Researcher: A phenylalanine on one of the target's strands offers a hydrophobic ring between an arginine and a glutamate. The target is a Rieske domain-containing protein from Actinomycetes, and the binder is a nanobody, numbered sequentially along its chain.

Target: MLKELCPVDAVATGEAARFEFASAAGNAIAIALVHSESGNWYALEDRCSHGRFKLSDGFVDEETIECTRHGAVFDLATGDPRTLPATKPVKTYPTHVRSGSVFVELDAD

Starting nanobody: QVQLQESGGGLVQAGGSLRLSCTVSGRIFDRSSIGWFRQAAGKGREFVAAMSWNDDKTYHTDSVKGRFTISKDSAKNTMYLQMNSLKPEDTAVYYCAHSYAGYNYDREKKYNNWGQGTQVTVSS

This is the structural model for those sequences.
């Protein structure tokens, strides 16, 4: 399911923003939309691997985002952890820029 | 590109009521929210209330609970803050603000666009 989130100027390079959606079951789905320092867009599940902290509050660079509480670093493109100790990958979602807006592909409901 | 204009401020006696309006121009996205903040003379800007635009969830700071109500008129792209039982400590410049991402409603830095403010003065 394709969702239009915001204009491209809503999130500065090196910043992230949190978007929340309700699933069909009423559970919250939270997305960290990341505008990397290299100018690319990424979307990840907005939680650190323990589920208690938001990646959208983390430190963003060209290819990674660092969780502020635990210091875990994740690859923006894949969601894979880049630092030890072993943390589970964070789910990623495809992003698209169209007509000055950023879109995310959510799972089908 | 989103622009906001507050209105409805003024002078009111303690115990009185005012309704502030925030008219929003520009495109309102699905996950957007509108918040109200206030700034008393010599103080920092503080959160008052916020509303998610499309799912109508509301939030408010404890000091206004039971007294202030946030609502909207989607046809007019206008958010309202109904302020009842006003106290002198409610005296401030009131600002509305817009965020494309409707989370962290009480964090000033998460808002993308701000109005110019409207003065509310509550006399004893």

Where do they meet?

Modeller: That ring is the target's Phe19, and the nanobody's CDR1 and CDR3 loops both touch it. CDR1 also covers the target's Glu4 to Pro7, while CDR3 reaches its Ala10, Lys54 and Asp57. All structures and outcomes here are predictions, with no measured affinities behind them.

Researcher: The first step is A101P in CDR3, where the alanine rests against target Phe19. What happens?

Modeller: It is predicted to be severely damaging, leaving no reliable binding pose. Proline restricts the backbone and removes its amide hydrogen, which this loop may not accommodate.

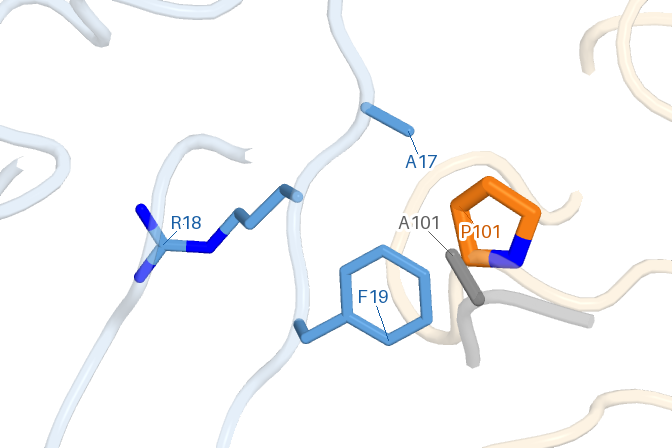
A101P beside target Ala17, Arg18 and Phe19, with the old side chain gray, the new one orange and target residues blue. Each close-up shows one of several predicted models, with close polar atoms joined by dashes; the text goes by what most predictions agree on, which may be fewer bonds.

Researcher: What about R31S/A101F/N112H? Arg31 lies against target Phe19 and Phe21 and hydrogen-bonds to the Glu20 backbone. Ala101 touches Phe19, and Asn112 bonds to the target's Ala10 backbone.

Modeller: The modelled interaction gets stronger, making this the reference, the best design so far. Phe101 spreads across target Ala10, Val11, Ala17 and Phe19, plausibly filling a hydrophobic patch, though credit is shared among the mutations. Ser31 keeps only Phe19, while His112 retains the backbone bond and leans on Ala10. Binder Asp30 gains a salt bridge to target Lys3, and binder Arg107 loses its bridge to Asp57.

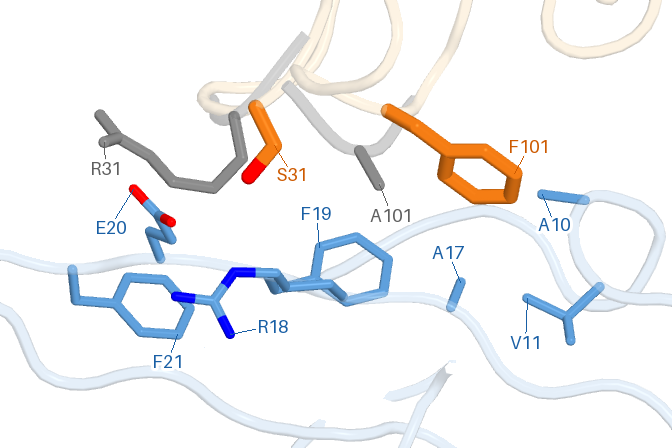
A101F and R31S with target Ala10, Val11 and Ala17 through Phe21.

Researcher: Next comes F29L/Y100L/F101L. Phe29 in CDR1 covers target Glu4 through Pro7, Tyr100 meets Pro7 and Ala10, and Phe101 occupies that patch.

Modeller: This is predicted to weaken binding sharply, and no dependable pose emerges. Leucine is hydrophobic but lacks a ring's broad face, so shape may matter at one or more of these positions.

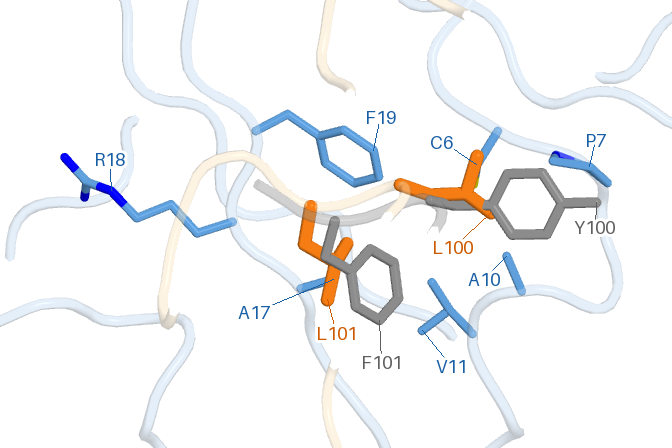
F101L and Y100L near target Cys6, Pro7, Ala10, Val11 and Phe19.

Researcher: And S31G/F101L, where both current residues touch target Phe19?

Modeller: The modelled interaction gets much weaker. Gly31 makes no lasting contact, and Leu101 keeps target Ala17 and Phe19 but misses Ala10 and Val11. Thinner packing at either position could be responsible.

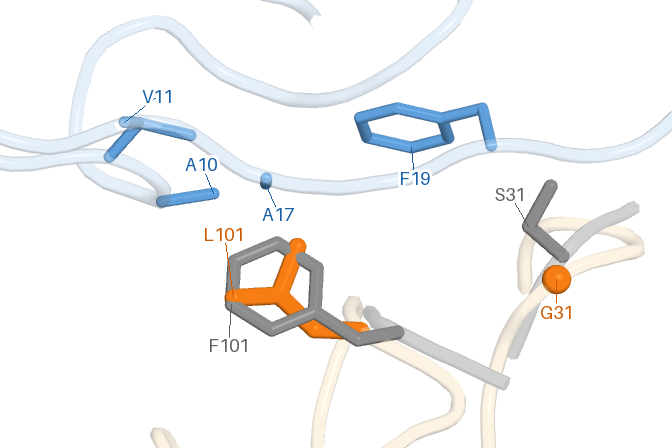
F101L and S31G with target Ala10, Val11, Ala17 and Phe19.

Researcher: D30G/Y100H changes the aspartate paired with target Lys3 and the tyrosine on Pro7 and Ala10. How does it fare?

Modeller: It is predicted to be very harmful, with no trustworthy pose. Glycine cannot form the salt bridge, and histidine offers a smaller, more polar ring to a nonpolar surface. Either might explain it.

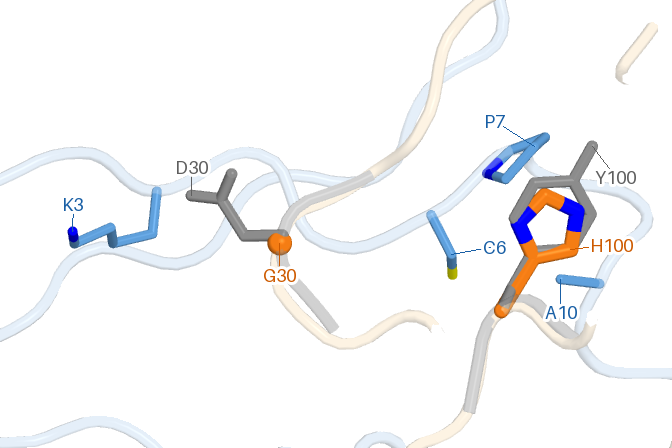
Y100H and D30G near target Lys3, Cys6, Pro7 and Ala10.

Researcher: Then R27M/F101N/Y103F? Arg27 forms a salt bridge with target Glu4, Phe101 covers the hydrophobic patch, and Tyr103 lies against target Arg18.

Modeller: Together they are predicted to weaken binding greatly. Met27 only grazes Glu4, and Asn101 retains just Phe19. Phe103 touches target Arg18 and Lys54, but that apparently cannot offset the lost charge pair and packing.

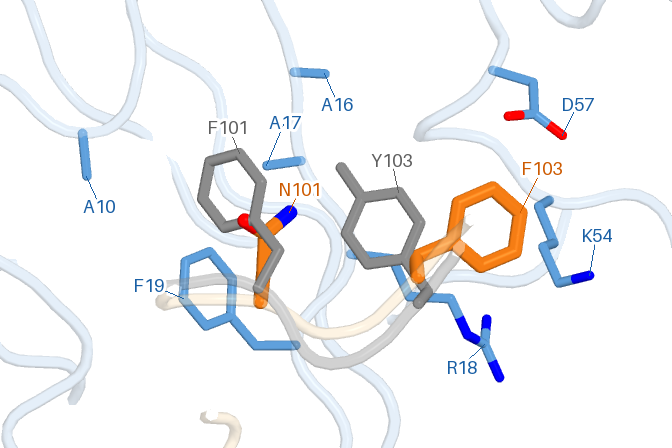
F101N and Y103F with target Ala10, Ala17, Arg18, Phe19 and Lys54.

Researcher: Consider F29A/Y103K/H112I. Phe29 spans target Glu4 through Pro7, Tyr103 meets Arg18, and His112 holds Ala10.

Modeller: That combination is predicted to be highly damaging, and the binder finds no convincing position. Alanine removes a broad packing surface, and lysine could repel target Arg18, though the effects cannot be separated.

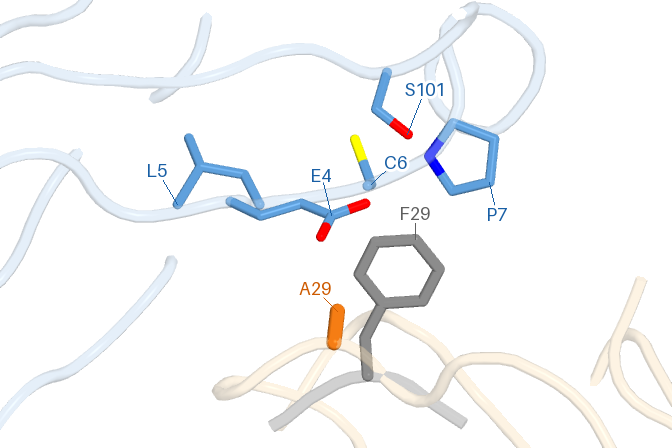
F29A beside target Glu4, Leu5, Cys6, Pro7 and Ser101.

Researcher: What does R27S/Y100K/F101Y do? These residues currently engage target Glu4, the Pro7 and Ala10 surface, and the Phe19 patch, respectively.

Modeller: The modelled interaction becomes far weaker, without a credible pose. Serine gives up the salt bridge, while lysine and tyrosine bring a charge and a hydroxyl toward nonpolar surfaces. Any of these could contribute.

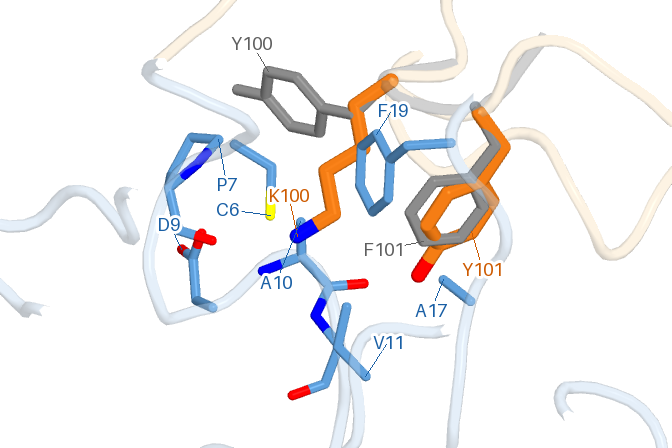
F101Y and Y100K, laid onto the earlier design's pose, near target Pro7, Ala10, Val11 and Phe19.

Researcher: Now F29I/S31A/Y100M. Phe29 and Tyr100 both contact target Pro7, and Ser31 touches Phe19.

Modeller: This is predicted to be very harmful, and the pose is uncertain. All the replacements are nonpolar, which suggests that hydrophobicity alone cannot substitute for the rings or the serine hydroxyl.

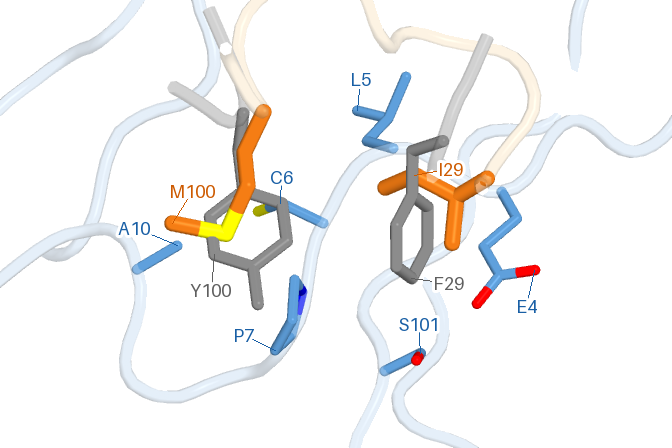
F29I and Y100M with target Glu4 through Pro7 and Ala10.

Researcher: How about F29Y/T58S/Y103S? Phe29 covers target Glu4 through Pro7, Thr58 in CDR2 has no stable contact, and Tyr103 rests on Arg18.

Modeller: This step is predicted to be advantageous and becomes the reference. Tyr29 preserves the packing and adds hydrogen bonds to the target's Glu4 and Ser101. Ser58 stays uninvolved, and Ser103 still touches Arg18. Binder Ser31 and Gly102 now bond to the backbone of target Glu20 and Arg18, respectively. The added hydroxyl or a closer fit along that strand may explain the gain.

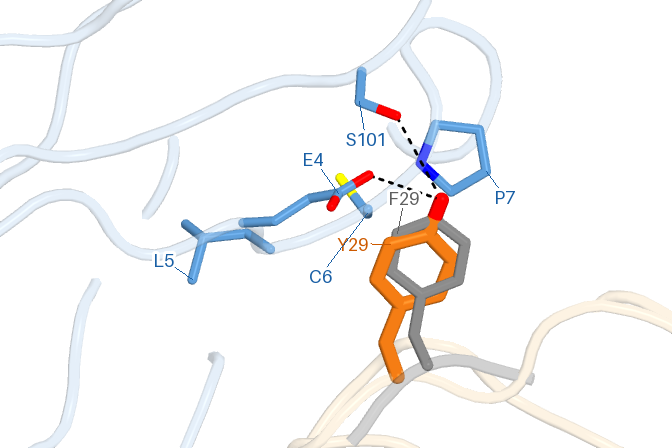
F29Y with target Glu4, Leu5, Cys6, Pro7 and Ser101.

Researcher: Next is S31N/Y100Q/N104T. Ser31 contacts target Phe19 and Glu20, Tyr100 covers Cys6, Pro7 and Ala10, and Asn104 just brushes Lys54 and Asp57.

Modeller: These are predicted to weaken binding drastically, leaving no reliable pose. Glutamine may suit Tyr100's nonpolar surroundings poorly, but the other mutations could share the blame.

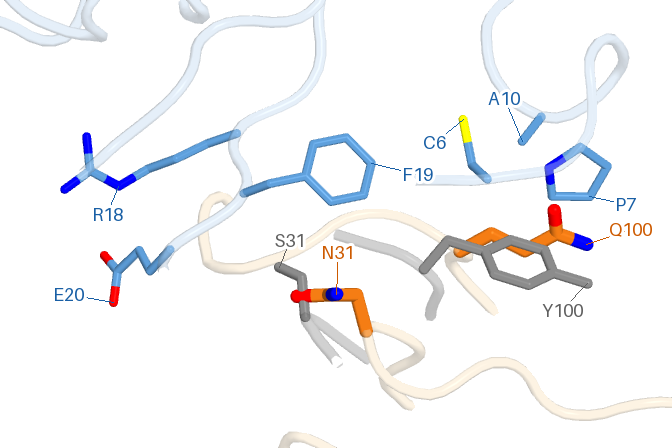
Y100Q and S31N near target Cys6, Pro7, Ala10, Phe19 and Glu20.

Researcher: What about S103G alone, with the serine against target Arg18?

Modeller: It is predicted to be helpful and is carried forward as the reference. Gly103 hardly contacts the target, only skimming Glu20. However, binder Asn104 bonds to target Lys54 and binder Arg107 regains Asp57, although Tyr29 loses its bond to Glu4. Glycine's flexibility may let neighbouring CDR3 residues settle into place.

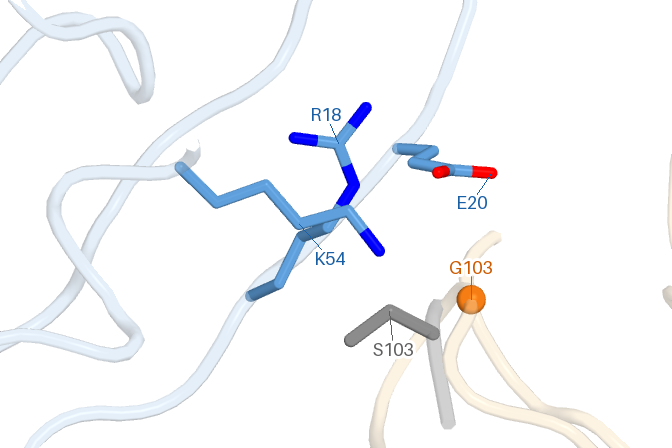
S103G near target Arg18, Glu20 and Lys54.

Researcher: And F101V alone? The ring sits on target Ala10, Val11, Ala17 and Phe19.

Modeller: The modelled interaction gets much weaker. Valine keeps Ala17 and Phe19 but misses Ala10 and Val11, and the binder's bonds to target Lys54 and Asp57 disappear. This isolates position 101, suggesting that the large ring both fills the patch and steadies the loop.

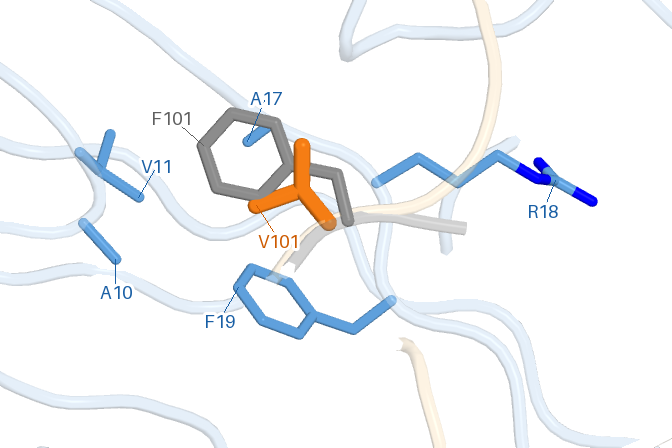
F101V with target Ala10, Val11, Ala17, Arg18 and Phe19.

Researcher: Y29R replaces the tyrosine lying along target Glu4 through Pro7. What follows?

Modeller: The mutation is predicted to weaken binding. Arg29 forms a salt bridge with Glu4 and still touches Pro7, but leaves Leu5 and Cys6. Binder Ser31 and His112 lose their bonds to the target backbone, although binder Tyr105 gains a hydrogen bond to Glu20. A charge pair seems an inadequate exchange for the ring's packing.

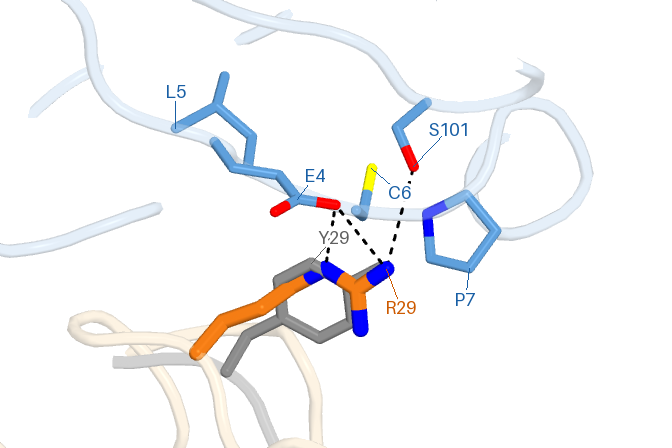
Y29R beside target Glu4, Leu5, Cys6, Pro7 and Ser101.

Researcher: Then Y29L/D30S/Y100D? The tyrosines share target Cys6 and Pro7, and Asp30 pairs with Lys3.

Modeller: That is predicted to be severely damaging, with no believable pose. It removes both rings and the salt bridge's acid, and puts a charge near a nonpolar surface, so several causes are plausible.

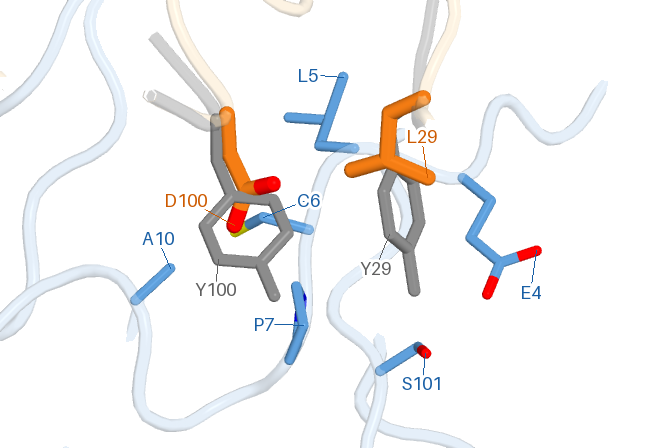
Y29L and Y100D, laid onto the earlier design's pose, near target Glu4 through Pro7 and Ala10.

Researcher: What of Y29M/S31D/N104D? Tyr29 covers target Glu4 through Pro7, Ser31 meets Phe19 and the Glu20 backbone, and Asn104 bonds to Lys54.

Modeller: The modelled interaction gets far weaker. Asp31 and Asp104 form salt bridges with target Lys3 and Lys54, but binder Asp30 loses Lys3. Met29 misses Leu5, Asp31 trades Phe19 for Phe21, and the bonds to the target's Arg18 and Glu20 backbone vanish. The new charge pairs apparently cannot compensate.

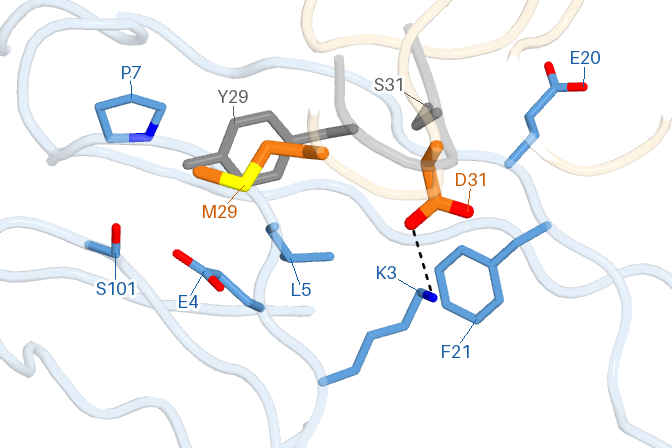
Y29M and S31D with target Lys3, Glu4, Leu5, Pro7, Glu20 and Phe21.

Researcher: Now N54Y/G102S. The binder's Asn54 in CDR2 has no lasting contact, and Gly102 bonds backbone to backbone with target Arg18.

Modeller: This pair is predicted to strengthen binding and becomes the reference. Tyr54 lies against target Glu20, Phe21 and Ala22. Ser102 keeps the Arg18 bond, fits along Arg18 through Glu20 and adds a bond to Glu20's backbone. Binder Tyr29 also recovers its bond to Glu4. Wider coverage of the strand probably helps, though neither mutation is isolated.

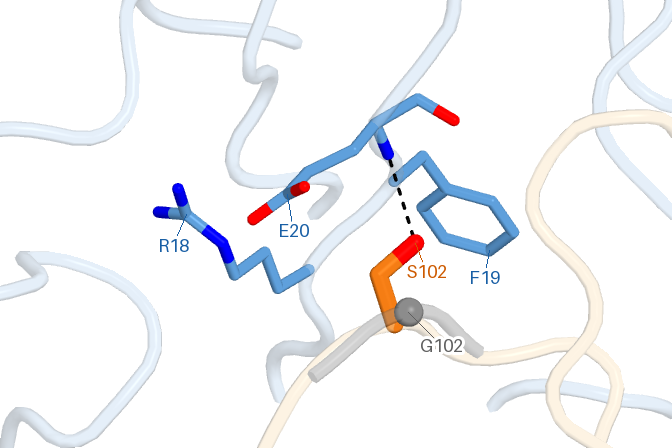
G102S beside target Arg18, Phe19 and Glu20.

Researcher: And Y29F/S31L? Tyr29 covers target Glu4 through Pro7 and bonds to Glu4, while Ser31 touches Phe19 and bonds to the Glu20 backbone.

Modeller: The pair is predicted to be harmful. Phe29 keeps the packing and Leu31 reaches target Lys3, Phe19 and Phe21, but both hydrogen bonds go. Binder Tyr54 loses Glu20 and Ala22, and Ser102 packs less against Arg18. The missing hydroxyls or crowding by leucine could be responsible.

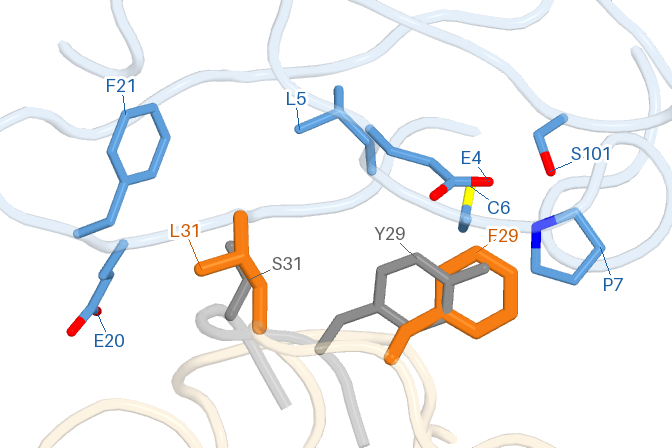
Y29F and S31L with target Glu4 through Pro7, Glu20 and Phe21.

Researcher: Which design is best overall?

Modeller: The reference reached with N54Y/G102S. Relative to the start it carries F29Y/R31S/N54Y/T58S/A101F/G102S/Y103G/N112H, and its modelled interaction is far stronger, with a confidently predicted interface.

Final nanobody: QVQLQESGGGLVQAGGSLRLSCTVSGRIYDSSSIGWFRQAAGKGREFVAAMSWYDDKSYHTDSVKGRFTISKDSAKNTMYLQMNSLKPEDTAVYYCAHSYFSGNYDREKKYHNWGQGTQVTVSS

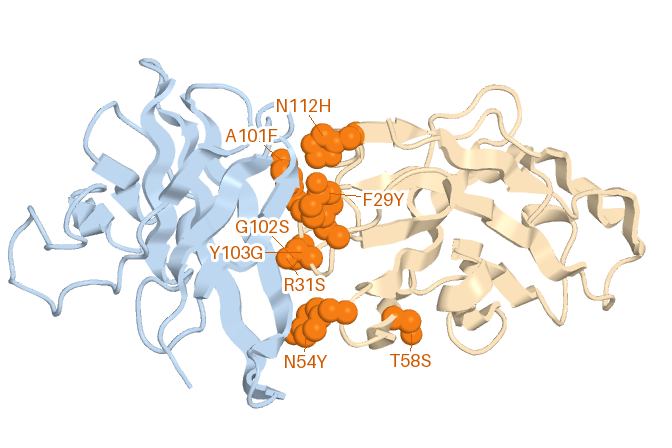
The whole final complex, with the target pale blue, the binder pale orange and side chains that differ from the start as orange spheres.

Researcher: So what does this target want from a binder?

Modeller: The predictions favor aromatic rings on its nonpolar surfaces: binder Phe101 on the patch around target Phe19, and Tyr29 along Glu4 through Pro7. Single mutations support both. They also favor keeping Tyr100 on target Pro7 and Ala10, and including Tyr54 near Phe21, though these positions change only alongside others.

Along the target's Arg18 to Glu20 strand, the favored binder residues are small: serines at 31 and 102 that bond to its backbone, and glycine at 103. Around them, binder Arg27 and Asp30 complement target Glu4 and Lys3, Asn104 bonds to Lys54 and Asp57, and His112 holds the Ala10 backbone.

The predictions argue against proline or valine at 101, against exchanging the rings at 29, 100 and 101 for aliphatic or polar side chains, and against buying salt bridges at the cost of packing and backbone hydrogen bonds.